The surface this nanobody covers is a helical face and its neighbouring loops on a zinicin-like metallopeptidase from Actinomycetes, where charged side chains lie among hydrophobic ones. Nothing here was measured: the structures and the effects on binding all come from a prediction model.

The target sequence is: MWSRELANVDFLVEDVPPVPPRAETIPFSRLETEPGGRARIVVYRRPVEIRTKDTDETALLVHETVVEEVANLLGLEPESVDPES

The starting nanobody is: QVQLVESGGGLVQAGASLRLSCAASGSISSRNIMLGGWYRQAPGKQRELVAAIRILTGSTNYADSVKGRFTISRDRAKNMVYLQMNSLKPEDTAVYYCNFEYYYYDEKYDSWGQGTQVTVSS

Numbering runs sequentially along each chain, not by an antibody scheme. Mutations are always in the binder, and each candidate is built on the baseline, the best design so far.

We begin with N32->G + Y103->K. In CDR1, N32 hydrogen-bonds to target R51, while Y103 in CDR3 lies against target I50 and R51 and hydrogen-bonds to the I50 backbone. With these mutations, engagement will likely be impaired, and the baseline stays. The model cannot place this binder reliably. Glycine offers R51 no side chain and lysine brings a like charge near it, so either could be responsible.

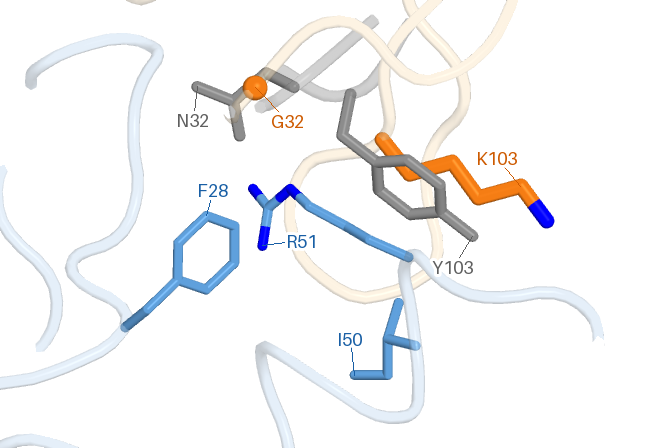
Y103->K and N32->G beside target F28, I50 and R51, with old side chains gray, new ones orange and target residues blue. Throughout, dashed lines are the polar contacts of just the one model drawn; the text counts only contacts that most of the models share.

Next is R54->S + Y105->D. R54 in CDR2 rests on target K53 and forms a salt bridge with E57; Y105 in CDR3 covers target A23, T25 and I26 and makes a backbone hydrogen bond to R51. Binding probably deteriorates, so neither is kept. No dependable pose emerges, plausibly because an ion pair and a broad aromatic contact go together.

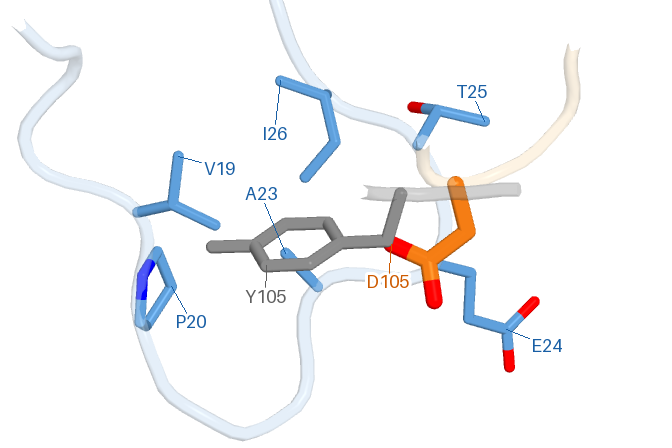
Y105->D with target V19, P20 and A23 through I26.

In N32->D + T57->S, the asparagine bonded to target R51 changes along with a CDR2 threonine touching target E57 and L60. This candidate is predicted to bind more tightly and becomes the baseline. D32 now forms a salt bridge with R51, S57 hydrogen-bonds to target E57, and binder R31 gains a bridge to E64 and contact with E68. Pairing an acid with the arginine is an attractive explanation, though the serine may contribute.

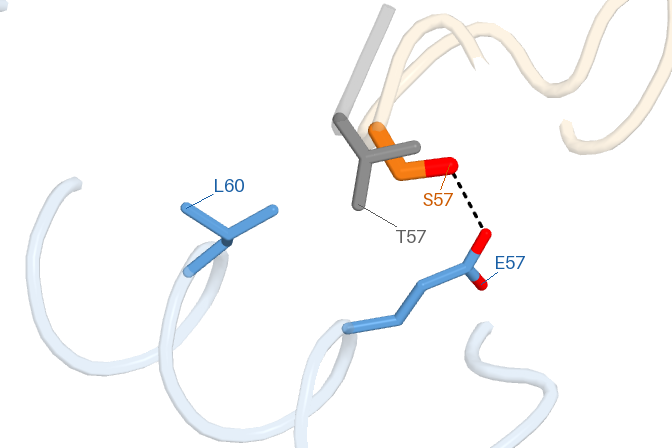
T57->S near target E57 and L60.

Now take R31->K + L56->F. R31 in CDR1 lies over target F28 and L61 and bridges to E64 and E68; L56 in CDR2 touches L61. The model estimates diminished binding, and the pair is dropped. F56 reaches further, adding target R51, T52 and E57, but K31 keeps only the E68 bridge. The lost ion pair may outweigh the added packing.

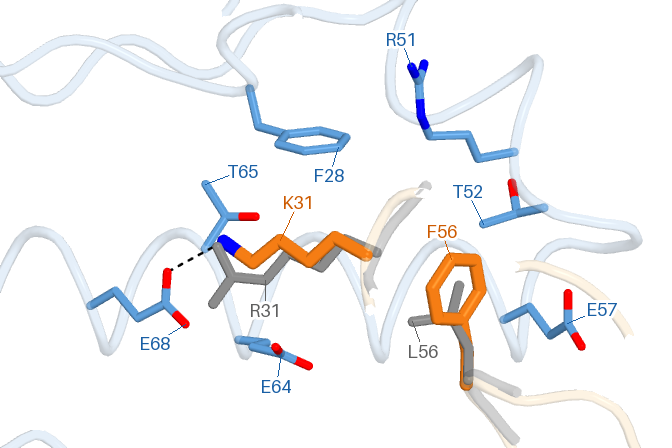
R31->K and L56->F among target F28, R51, T52, E57, E64, T65 and E68.

Y104->F + Y105->Q alters adjacent CDR3 tyrosines. In this baseline both hydrogen-bond to the target A23 backbone; Y104 also touches E24, and Y105 contacts P20, A23, I26 and R51. Engagement will likely be enhanced, and we carry both forward. F104 stays on E24, Q105 bonds to the target R22 backbone, and binder D106 gains contact with I26 and a salt bridge to R51, although S57 lets go of target E57. Replacing the bulky Y105 may let the loop settle differently.

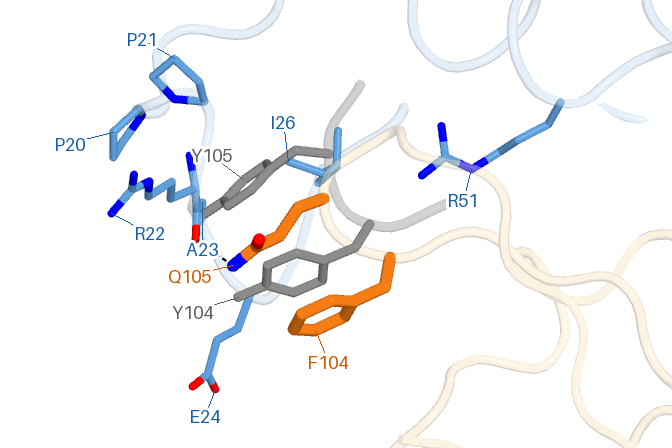
Y105->Q and Y104->F with target P20 through E24, I26 and R51.

R54->F + D106->S replaces the arginine paired with target E57 and the aspartate that bridges to target R51 beside I26 and I50. Binding probably deteriorates sharply, and the baseline stands. There is no trustworthy pose. Phenylalanine would relieve the like-charge approach to target K53, but that seems poor compensation for the salt bridges removed.

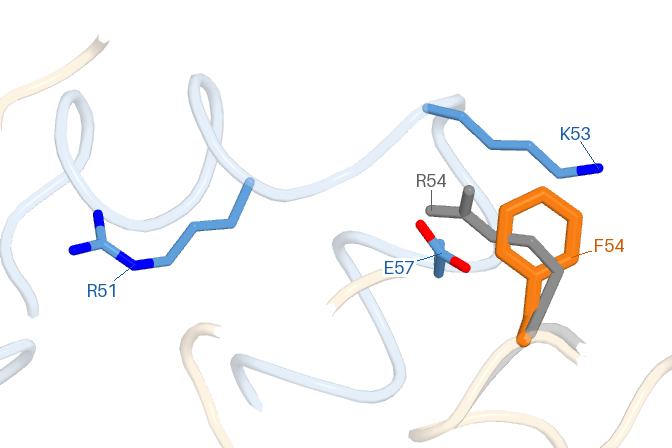
R54->F, laid onto the earlier design's pose, beside target R51, K53 and E57.

Y103->D + Q105->N + D106->Y reworks the CDR3 residues that hold the target's I50 backbone, R22 backbone and R51 side chain, respectively. This candidate is predicted to bind far less tightly and is set aside. D103 still touches I50 and R51 but lacks the hydrogen bond, the shorter N105 only grazes the loop around R22, and Y106 lies on I26, P47 and I50 with no salt bridge. Packing apparently cannot replace these polar links, even with new bonds from binder R31 and S57.

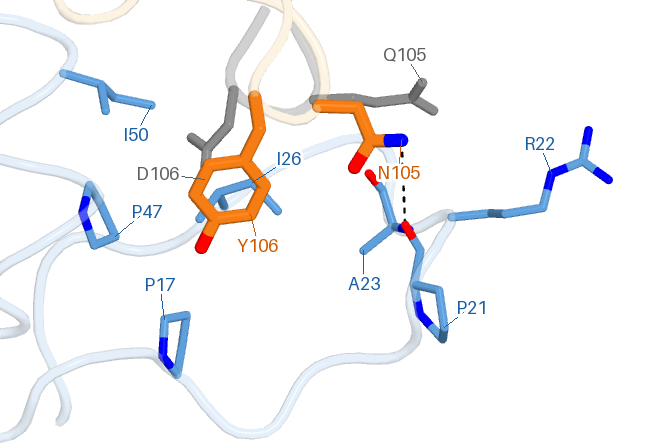
D106->Y and Q105->N with target P17, P21, R22, A23, I26, P47 and I50.

R54->H + Y103->K + D106->E changes the binder's partners for target E57, I50 and R51. The model estimates greatly diminished binding, so none is retained. It finds no convincing placement. Histidine is short and mostly neutral, lysine adds positive charge near R51, and glutamate keeps the charge but alters its reach; their effects cannot be separated.

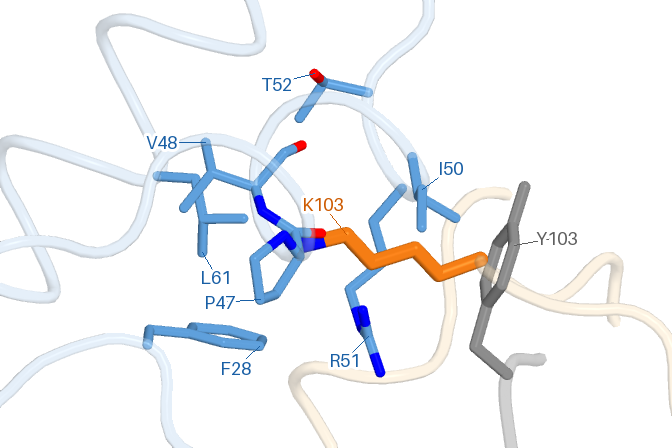
Y103->K, laid onto the earlier design's pose, with target F28, P47, V48, I50, R51, T52 and L61.

With S57->T + Q105->R, we change a serine that now just brushes target L60 and the glutamine bonded to the R22 backbone. Engagement will likely be impaired, leaving the baseline in place. T57 makes only glancing contact. R105 keeps the backbone bond and adds a salt bridge to target E24, but it sits close to the positive R22, and that repulsion may cancel the gain.

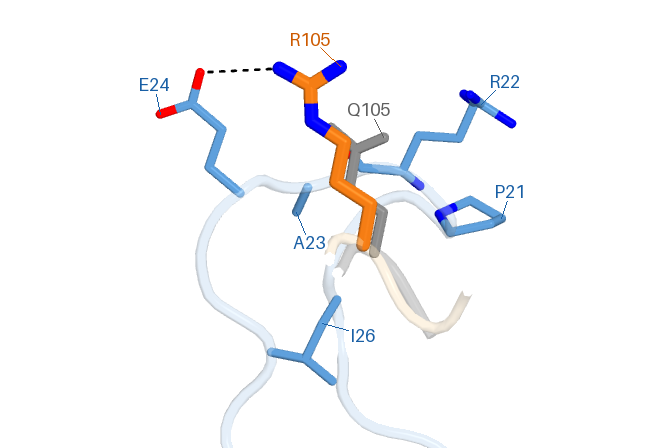
Q105->R beside target P21 through E24 and I26.

R31->K + M34->S stays within CDR1. R31 now touches target F28, E64 and E68, bridging only to E68, and M34 leans on target R51. Binding probably improves, and this becomes the baseline. K31 keeps the bridge and adds L61, while S34 hardly reaches R51. This time the lysine has no E64 bridge to forfeit, and serine may ease crowding around R51, though neither is tested alone.

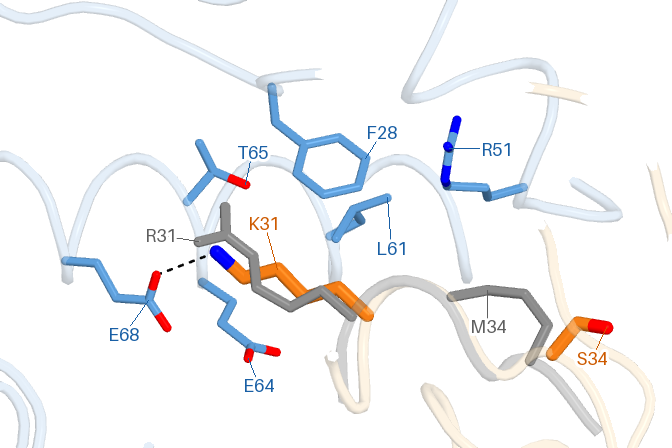
R31->K and M34->S with target F28, R51, L61, E64, T65 and E68.

L56->F + D110->E pairs the leucine on target L61 with a CDR3 aspartate that has no stable target contact. The candidate is predicted to bind about as tightly as the baseline, which we keep. F56 extends to target R51 and T52, and E110 stays off the interface. A larger footprint is evidently no guarantee of a gain.

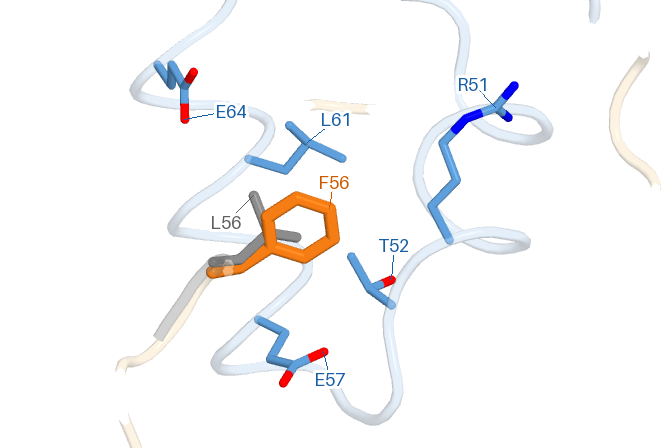
L56->F among target R51, T52, E57, L61 and E64.

I55->M + L56->F + Y109->R changes the same leucine on target L61, plus CDR2 and CDR3 residues that make no lasting contact. The model estimates a boost in binding, and all three are carried forward. F56 touches target R51, T52, E57 and L61, binder K31 adds T65, and binder E107 gains a salt bridge to R22. M55 and R109 remain out of contact, so any effect of theirs is presumably indirect. Given its earlier showings, phenylalanine cannot take the credit alone.

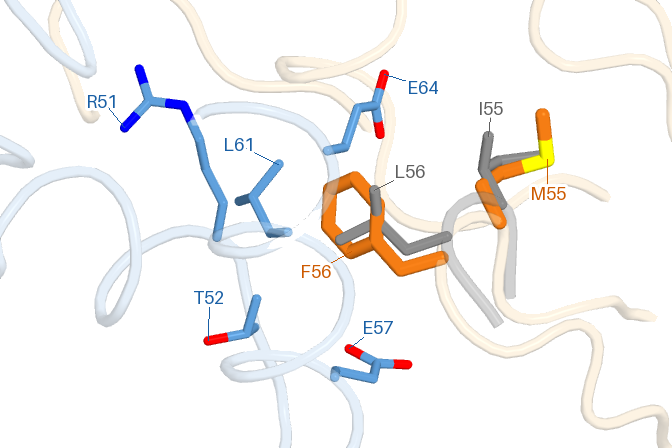
L56->F and I55->M with target R51, T52, E57, L61 and E64.

D32->I + Y103->F + D106->S replaces the aspartates paired with target R51 and the tyrosine bonded to the I50 backbone. Engagement will likely be severely impaired, and the baseline is unchanged. The model settles on no clear pose, perhaps because R51 is left without its acidic partners.

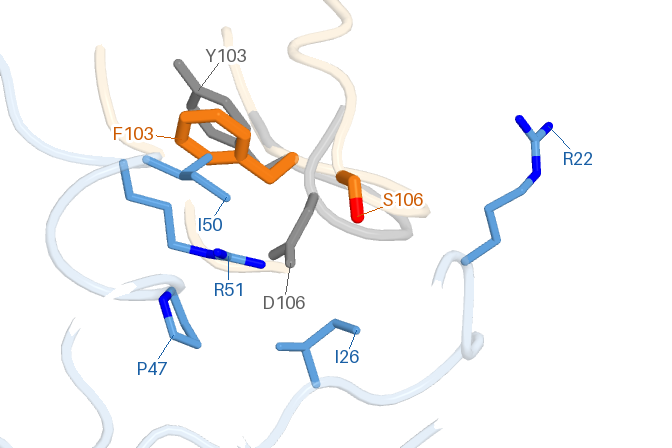
D106->S and Y103->F, laid onto the earlier design's pose, with target R22, I26, P47, I50 and R51.

In F56->R + Y103->F, we change the ring lying between target R51 and L61 and the tyrosine on target I50. Binding probably deteriorates greatly, so both are discarded. R56 bonds to the R51 backbone and touches L60 and L61. F103 keeps its packing but, lacking the hydroxyl, loses the I50 hydrogen bond; binder K31 also leaves T65, and F104 leaves E24. The hydroxyl may matter, but so may a new positive charge near R51.

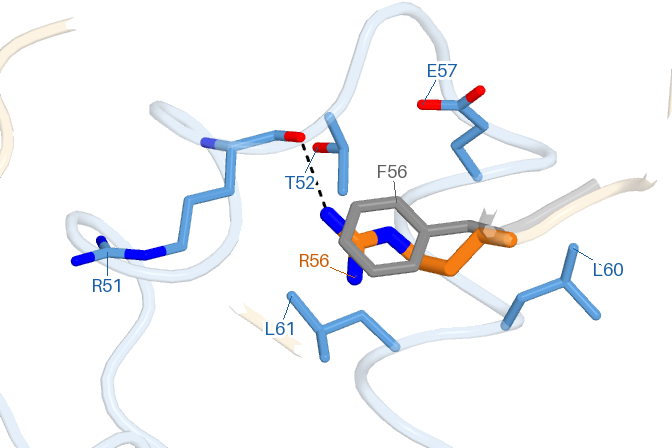
F56->R beside target R51, T52, E57, L60 and L61.

R54->Q + Q105->D alters the binder's salt bridge to target E57 and its bond to the R22 backbone. This candidate is predicted to bind much less tightly and is not kept. No reliable pose is found. Glutamine cannot form the ion pair, and aspartate may be too short, or too close to the acidic target E24.

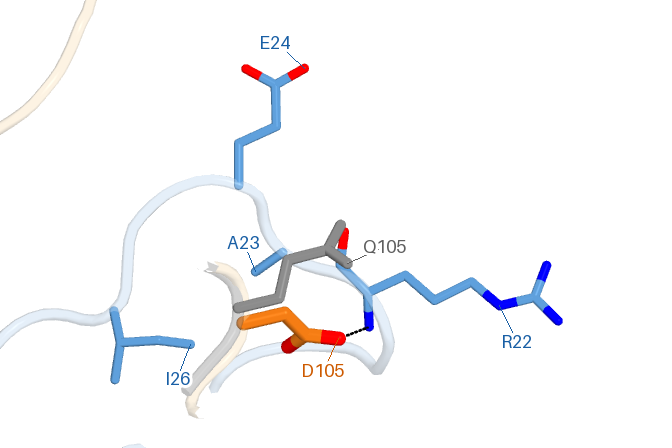
Q105->D with target R22, A23, E24 and I26.

D32->W + S57->N replaces an aspartate bridged to target R51 and a serine that skims target E57 and L60. The model estimates a large loss of binding, and the baseline holds. The binder's placement is again uncertain. Putting a bulky neutral ring where an acid met R51 seems the likelier cause.

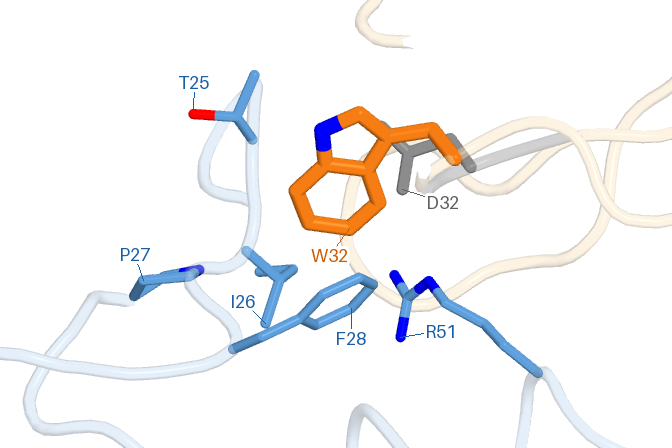
D32->W near target T25 through F28 and R51.

The best design overall is the one reached with I55->M + L56->F + Y109->R, which also carries K31, D32, S34, S57, F104 and Q105. It is predicted to bind far better than the starting nanobody, with a confidently modelled interface.

Its sequence is: QVQLVESGGGLVQAGASLRLSCAASGSISSKDISLGGWYRQAPGKQRELVAAIRMFSGSTNYADSVKGRFTISRDRAKNMVYLQMNSLKPEDTAVYYCNFEYYFQDEKRDSWGQGTQVTVSS

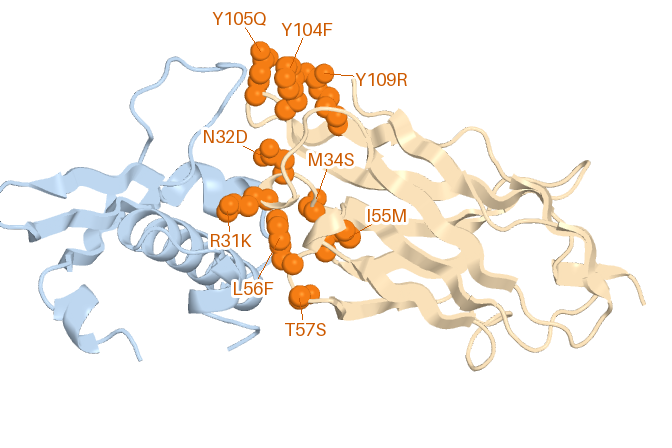
The final complex, with the target pale blue, the binder pale orange and side chains that differ from the start as orange spheres.

For this target, the predictions favor surrounding its R51 with aspartates at binder positions 32 and 106, and with a tyrosine at 103 that also bonds to the I50 backbone. They favor positive side chains facing the target's acids: R54 toward E57, K31 toward E68, and the framework's R76, never varied, toward E64. At the target's R22 and E24, the preferred arrangement is a neutral glutamine at binder 105, an acid at 107 and an aromatic ring at 104. Binder position 56 accommodates leucine or phenylalanine against target L61, and small serines sit acceptably at 34 and 57.

The predictions argue against giving up D32, R54, Y103 or D106, placing new positive charge near target R51, or putting a charged or shorter side chain at 105. Since every candidate combines mutations, these preferences are inferences from recurring patterns.